Mutating an antibody Fv against an ATP synthase delta/epsilon subunit domain

The starting design was an antibody Fv modelled against the N-terminal domain-containing protein of the ATP synthase F1 delta/epsilon subunit.

Target: MHLEIVTPEASLVSGEVESVTVPGANGPFQMLNNHAAIVSTLVKGEVKFLGNPSIAEGYENKLSKDKDGKWVMEINSGTVQMADNKIIVLAD

Starting Fv: VH: EVQLVESGGGVVQPGGSLRLSCVASGFTFRRSEINWVRQAPGKGLEWVAFVRFSEASKYYAESVRGRFTISRDDSKNTVFLQMDSLRPEDTAIYYCAKLTIFKFPDYASAAFEHWGQGTLVTVSS VL: QSALTQPASVSGSPGQSITISCTGTSSDLERYPALSWYRQHPGEAPKAIIFDVSKRLSGISNRFSGSKFGNTASLTISGLQAEDEADYYCAASSLLTGTLFGGGTKVTVL

Numbering runs sequentially along each chain, and residues without a heavy-chain or light-chain label are the target's. CDR-H2 lay across V6 to A10 and L90, CDR-H3 ran alongside V39 to T41, and the light chain gathered around Q81. Salt bridges joined heavy-chain R31 to D92 and light-chain R31 to D84.

Every structure and every gain, loss or tie described here was computed, not measured. Each round was compared with the parent sequence, the best design up to then.

Round 1. Heavy-chain S54G changed a CDR-H2 serine whose backbone hydrogen-bonded to that of P8. Predicted affinity was lower. Glycine made no lasting contact, and although new contacts formed elsewhere, the heavy-chain R31 salt bridge and heavy-chain A108's bond to V39 disappeared. Added flexibility may have let the loop shift.

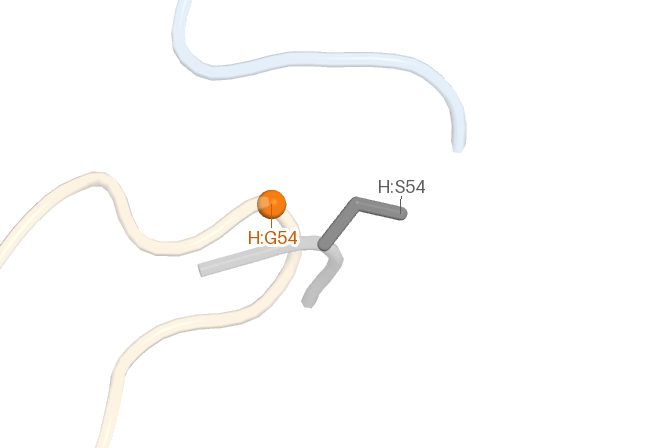
Heavy-chain S54G with the old binder overlaid on the new pose; close-ups show old side chains in gray, new ones in orange and any nearby target residues in blue. Each close-up shows one of several predicted models, with close polar atoms joined by dashes; a bond that most other predictions lack is treated as absent in the text.

Round 2. Heavy-chain I101Y replaced a CDR-H3 isoleucine that grazed T79 and L90. The variant ranked far worse. It could not be placed reliably on the target, so no contacts explain the drop, though the ring may have been too large.

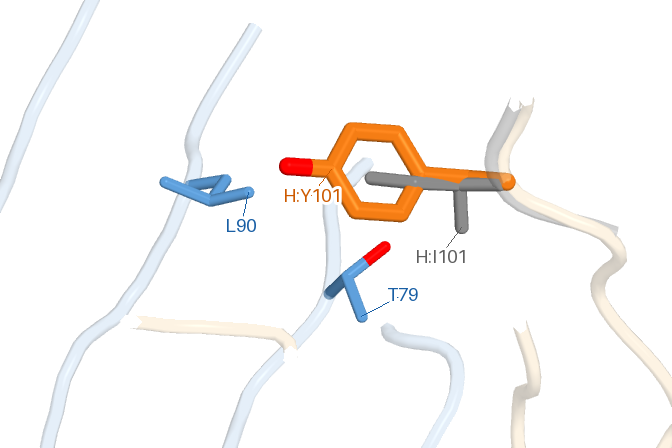
Heavy-chain I101Y overlaid on the parent pose, with T79 and L90.

Round 3. Heavy-chain A110L enlarged a CDR-H3 alanine that had no consistent target contact. This was predicted to boost binding, and it became the parent sequence. Leucine just reached Q81, while heavy-chain A108 now rested against V39. The longer side chain probably filled spare room and steadied the loop.

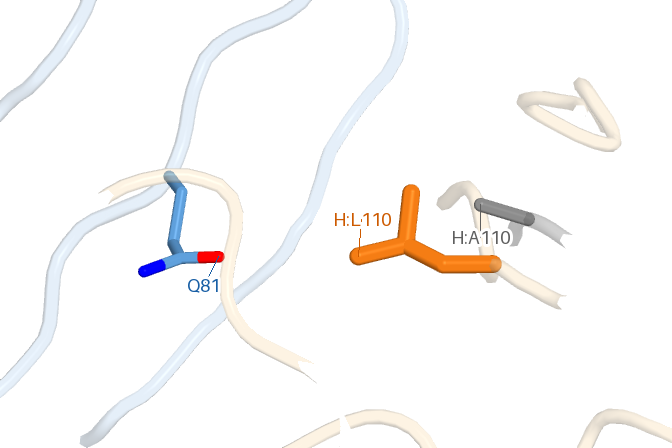
Heavy-chain A110L beside Q81.

Round 4. Light-chain S94H swapped out a CDR-L3 serine that hydrogen-bonded to Q81. The result was predicted to bind more weakly. Histidine leaned against Q81 without that bond, and light-chain P33 lost touch with Q81, suggesting that a small hydroxyl suited this spot better.

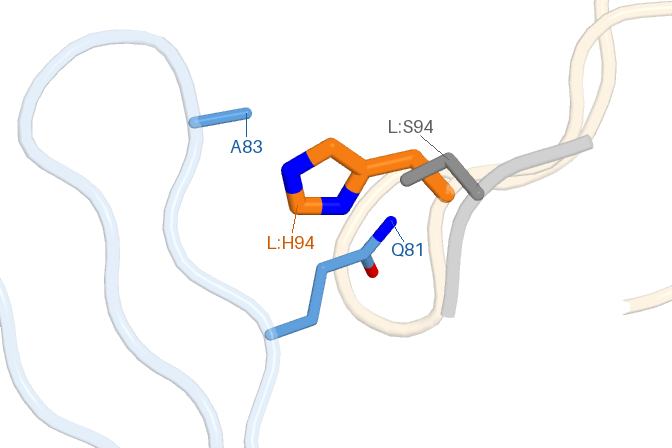
Light-chain S94H with Q81 and A83.

Round 5. Heavy-chain F53R was paired with light-chain L95F. The phenylalanine had covered V6, T7, P8 and L90, while the leucine touched Q81 and L90 and bonded to Q81 through its backbone. Together they ranked worse. Both replacements kept those contacts and light-chain F95 added T79, but light-chain P33 left Q81. A charge on a largely nonpolar patch or crowding near Q81 could have been responsible.

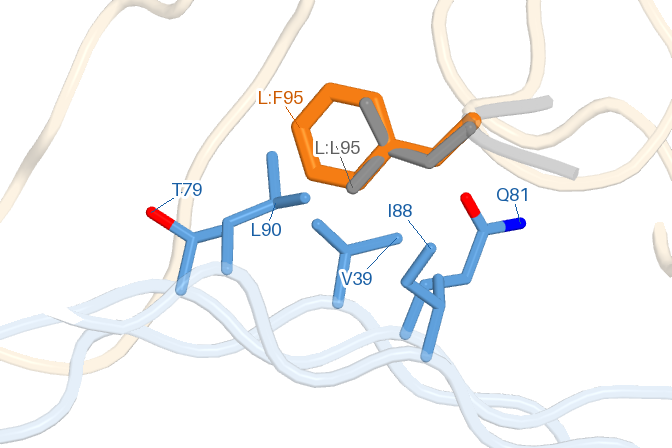
Light-chain L95F among V39, T79, Q81, I88 and L90.

Round 6. Heavy-chain S57T added a methyl group to a CDR-H2 serine that brushed V6 and I88. Predicted affinity was essentially unchanged, so the parent sequence stayed. Threonine skimmed only V6, consistent with a peripheral position.

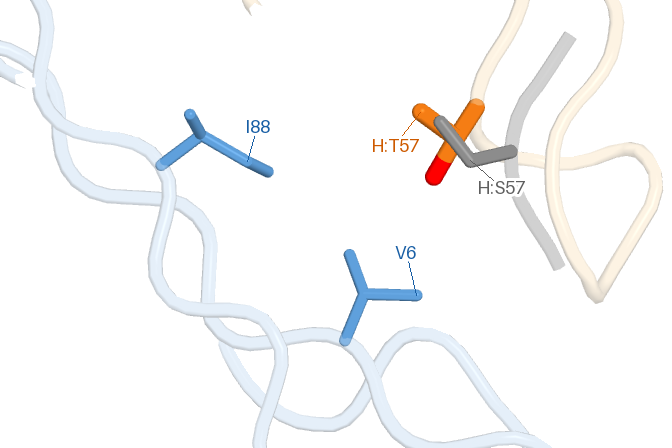
Heavy-chain S57T near V6 and I88.

Round 7. Heavy-chain R30K and R52L replaced two arginines, the first salt-bridged to E9 and the second lying against L90. The pair was predicted to diminish binding. Lysine lost the bridge and only brushed P8, while leucine made glancing contact with I88 and L90. Either shorter side chain may have lacked the necessary reach.

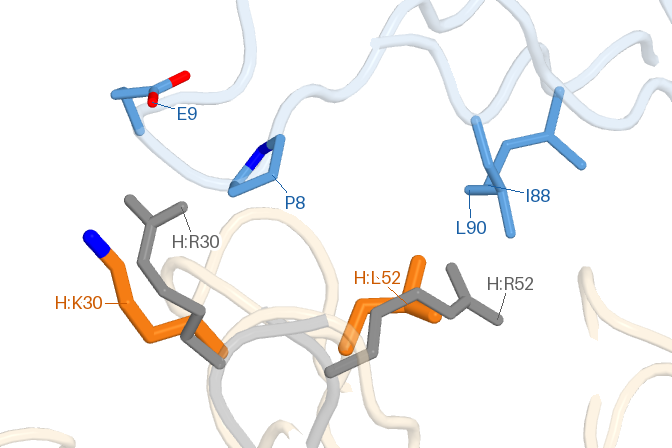
Heavy-chain R30K and R52L with P8, E9, I88 and L90.

Round 8. Heavy-chain R31Y came with heavy-chain K103L. The arginine had touched P8 and paired with D92, and the lysine had lightly contacted T41, G78 and T79. Predicted affinity was much lower. No dependable pose emerged. Removing positive charge near D92 was a plausible cause, but neither mutation was tested alone.

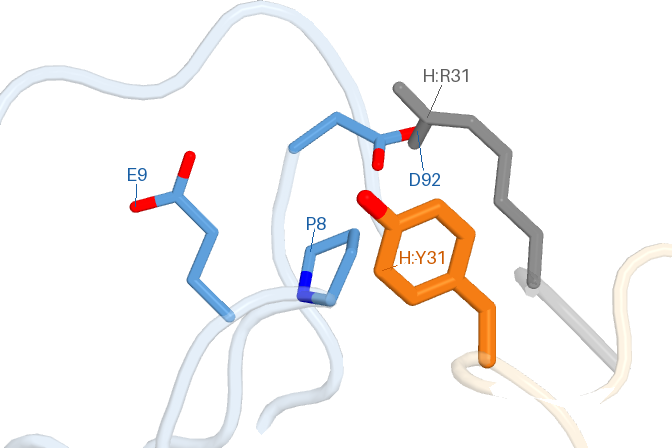
Heavy-chain R31Y with P8, E9 and D92.

Round 9. Heavy-chain R52Y and F104Y put tyrosines in place of the arginine against L90 and a phenylalanine whose backbone bonded to T41. This design was predicted to bind far more weakly. Both interactions survived, so the contacts left the drop unexplained.

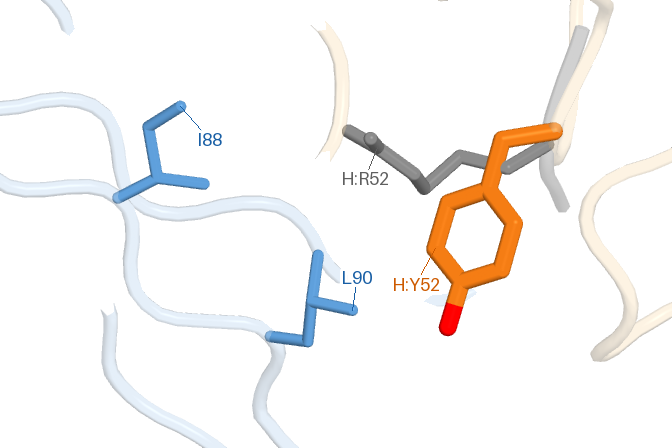
Heavy-chain R52Y beside I88 and L90.

Round 10. Light-chain P33D altered a CDR-L1 proline nestled against V39 and Q81. It ranked worse than the parent sequence. Aspartate held neither contact, probably because a carboxylate was a poor substitute for a rigid, nonpolar ring next to valine.

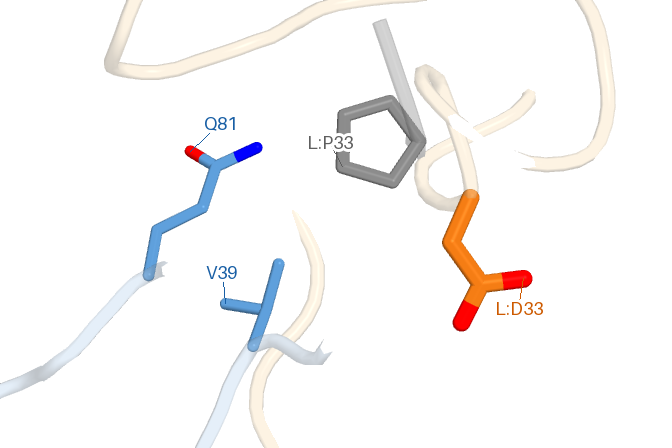
Light-chain P33D with V39 and Q81.

Round 11. Heavy-chain R52Y was combined with light-chain L96F, changing the arginine on L90 and a leucine against K86 and I88. Predicted affinity was far lower. Tyrosine still met L90, and phenylalanine kept I88 but traded K86 for L90. Sharing heavy-chain R52Y with round 9 made that mutation a suspect, although it was never isolated.

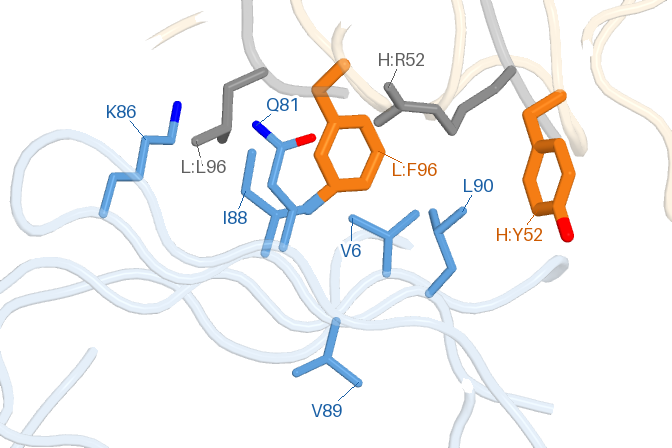
Light-chain L96F and heavy-chain R52Y with V6, Q81, K86, I88 and L90.

Round 12. Heavy-chain L110I moved the branch point of the leucine that just reached Q81. The change was predicted to diminish binding. Isoleucine lost that contact, and light-chain P33 and S94 also let go of Q81. Side-chain shape here seemed to influence how the light chain sat.

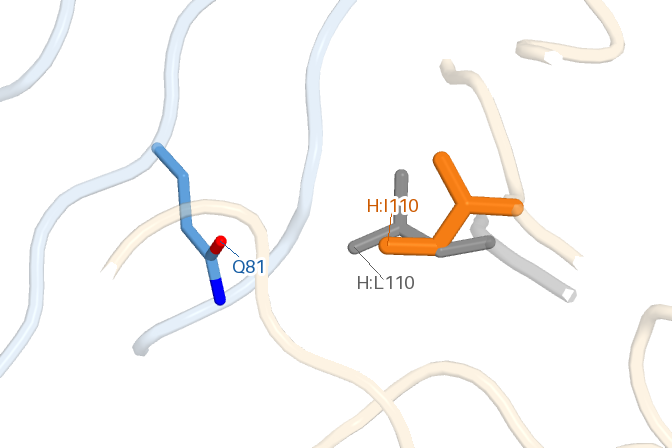
Heavy-chain L110I near Q81.

Round 13. Heavy-chain D106N neutralized a CDR-H3 aspartate whose backbone then bonded to S40. The variant ranked about level and was not kept. Asparagine preserved that bond and added one to N26, so the negative charge appeared dispensable.

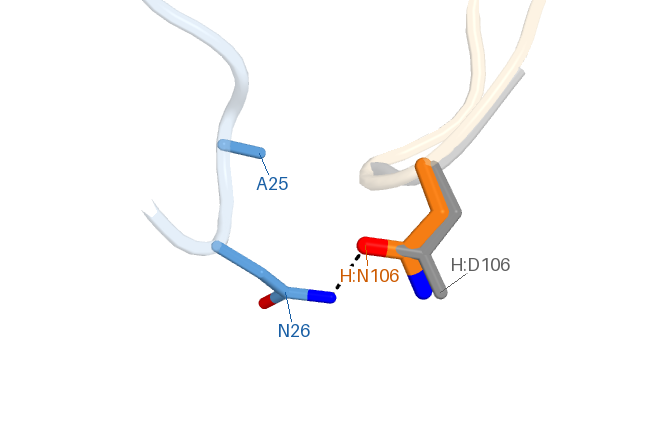
Heavy-chain D106N with A25 and N26.

Round 14. Light-chain L95I changed the leucine that contacted Q81 and L90 and bonded to Q81 through its backbone. Predicted affinity was lower. Isoleucine retained all of this and added T79 and I88, yet light-chain P33 came off Q81, as in round 5. Departing from leucine's shape may have disturbed the neighboring fit.

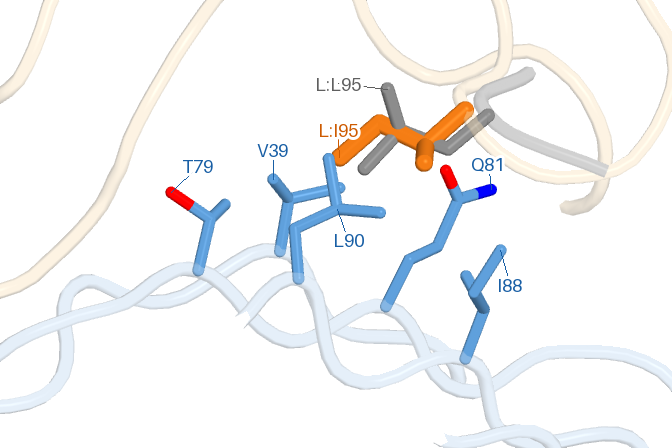
Light-chain L95I among V39, T79, Q81, I88 and L90.

Round 15. Heavy-chain L110V shortened the leucine at the edge of Q81. The Fv was predicted to bind more weakly. Valine made no persistent contact, and light-chain S94 lost its bond to Q81. With alanine and isoleucine also trailing, leucine's reach seemed to matter more than hydrophobicity alone.

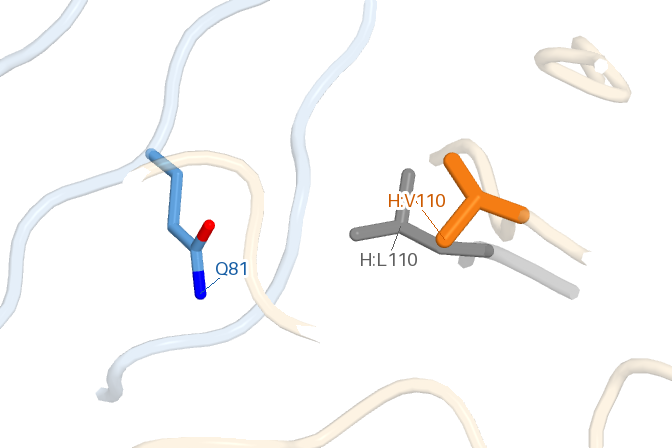
Heavy-chain L110V near Q81.

Round 16. Heavy-chain F104G removed the ring from a residue that engaged T41 only through its backbone. Predicted affinity was higher, and the mutation was carried forward. Glycine kept the bond. Heavy-chain K103 gained a hydrogen bond to the G78 backbone, heavy-chain D106 paired its backbone with T41's, and heavy-chain Y107 met I38. The freer loop presumably settled closer along the strand.

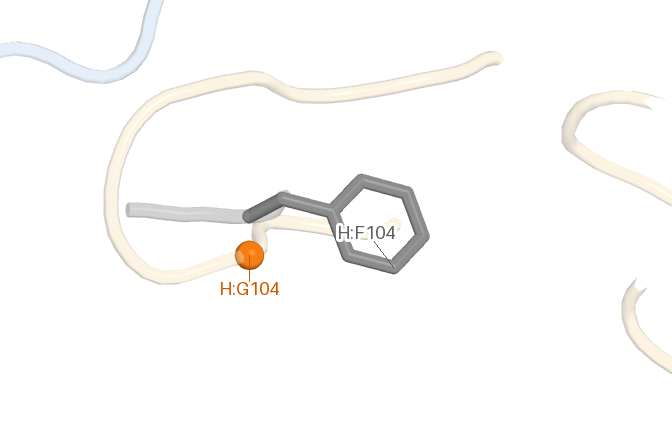
Heavy-chain F104G, with no target residue close enough to be drawn.

Round 17. Heavy-chain Y107S and F112L trimmed two CDR-H3 aromatics. The tyrosine had touched I38 and bonded to T41 through its backbone, whereas the phenylalanine had no regular target contact. The pair ranked better and entered the parent sequence. Serine kept the bond but lost I38, and leucine stayed off the target. Heavy-chain A108 gained S40, and light-chain P33 shifted from A37 to V39. Less bulk may have eased the fit, but neither mutation could be credited alone.

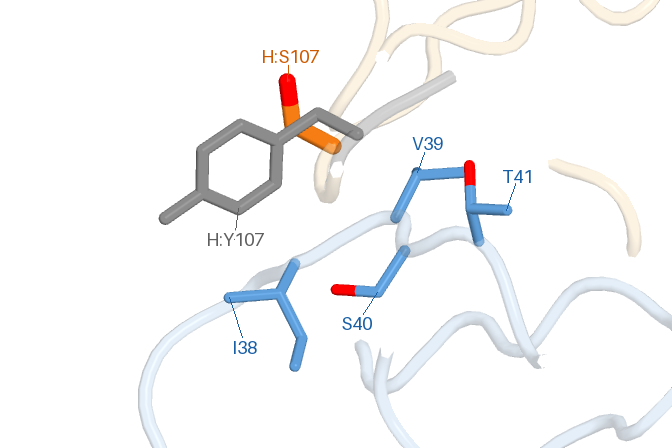
Heavy-chain Y107S along I38, V39, S40 and T41.

Round 18. Heavy-chain S57A and A108G changed a serine that skimmed V6 and an alanine that lay against V39 and S40, backbone-bonded to V39. They were predicted to diminish binding sharply. The new alanine made no stable contact, and glycine kept only the backbone bond. The bonds from heavy-chain K103 to G78 and heavy-chain D106 to the T41 backbone also vanished. Losing the methyl group may have loosened CDR-H3, though the serine change could have contributed.

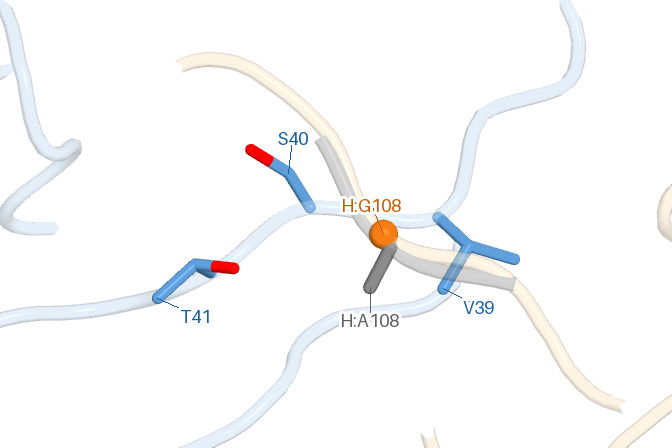
Heavy-chain A108G with V39, S40 and T41.

The best design came from round 17 and carried heavy-chain A110L, F104G, Y107S and F112L. It ranked far better than the start, with a confidently predicted interface.

Final Fv: VH: EVQLVESGGGVVQPGGSLRLSCVASGFTFRRSEINWVRQAPGKGLEWVAFVRFSEASKYYAESVRGRFTISRDDSKNTVFLQMDSLRPEDTAIYYCAKLTIFKGPDSASLALEHWGQGTLVTVSS VL: QSALTQPASVSGSPGQSITISCTGTSSDLERYPALSWYRQHPGEAPKAIIFDVSKRLSGISNRFSGSKFGNTASLTISGLQAEDEADYYCAASSLLTGTLFGGGTKVTVL

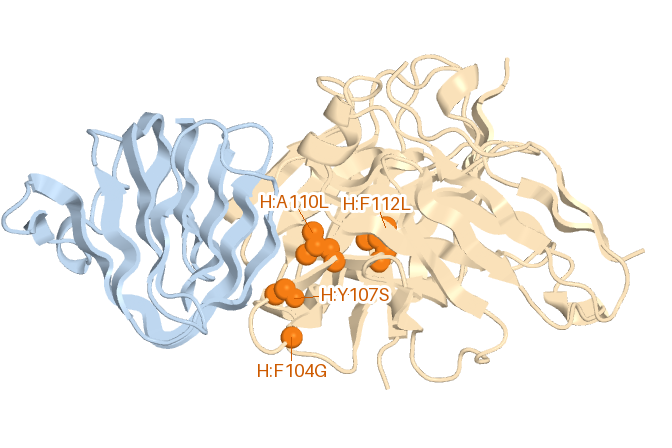
The final complex, with the target pale blue, the binder pale orange and side chains that differ from the start as orange spheres.

Against this target, the predictions favored a CDR-H3 that laid its backbone along V39 to T41. That went with glycine at heavy-chain 104 and, on evidence from paired mutations, serine at 107, alanine at 108 and leucine at 112. Around Q81 they favored leucine at heavy-chain 110, together with light-chain P33's nonpolar ring, S94's small hydroxyl and L95's particular shape.

The nonpolar surface of V6, P8, I88 and L90 was covered by heavy-chain F53 and R52 and light-chain L95 and L96. Acidic E9, D92 and D84 were met by heavy-chain R30, heavy-chain R31 and light-chain R31, respectively, although none of these arginines was tested alone. Heavy-chain 57 tolerated threonine, and heavy-chain 106 tolerated asparagine.

The predictions argued against tyrosine at heavy-chain 101 and probably 52, glycine at heavy-chain 54, aspartate at light-chain 33, histidine at light-chain 94, and beta-branched replacements for the leucines near Q81. Overall, they favored preserving the backbone hydrogen bonds and the fit around Q81 over simply adding bulk or contacts.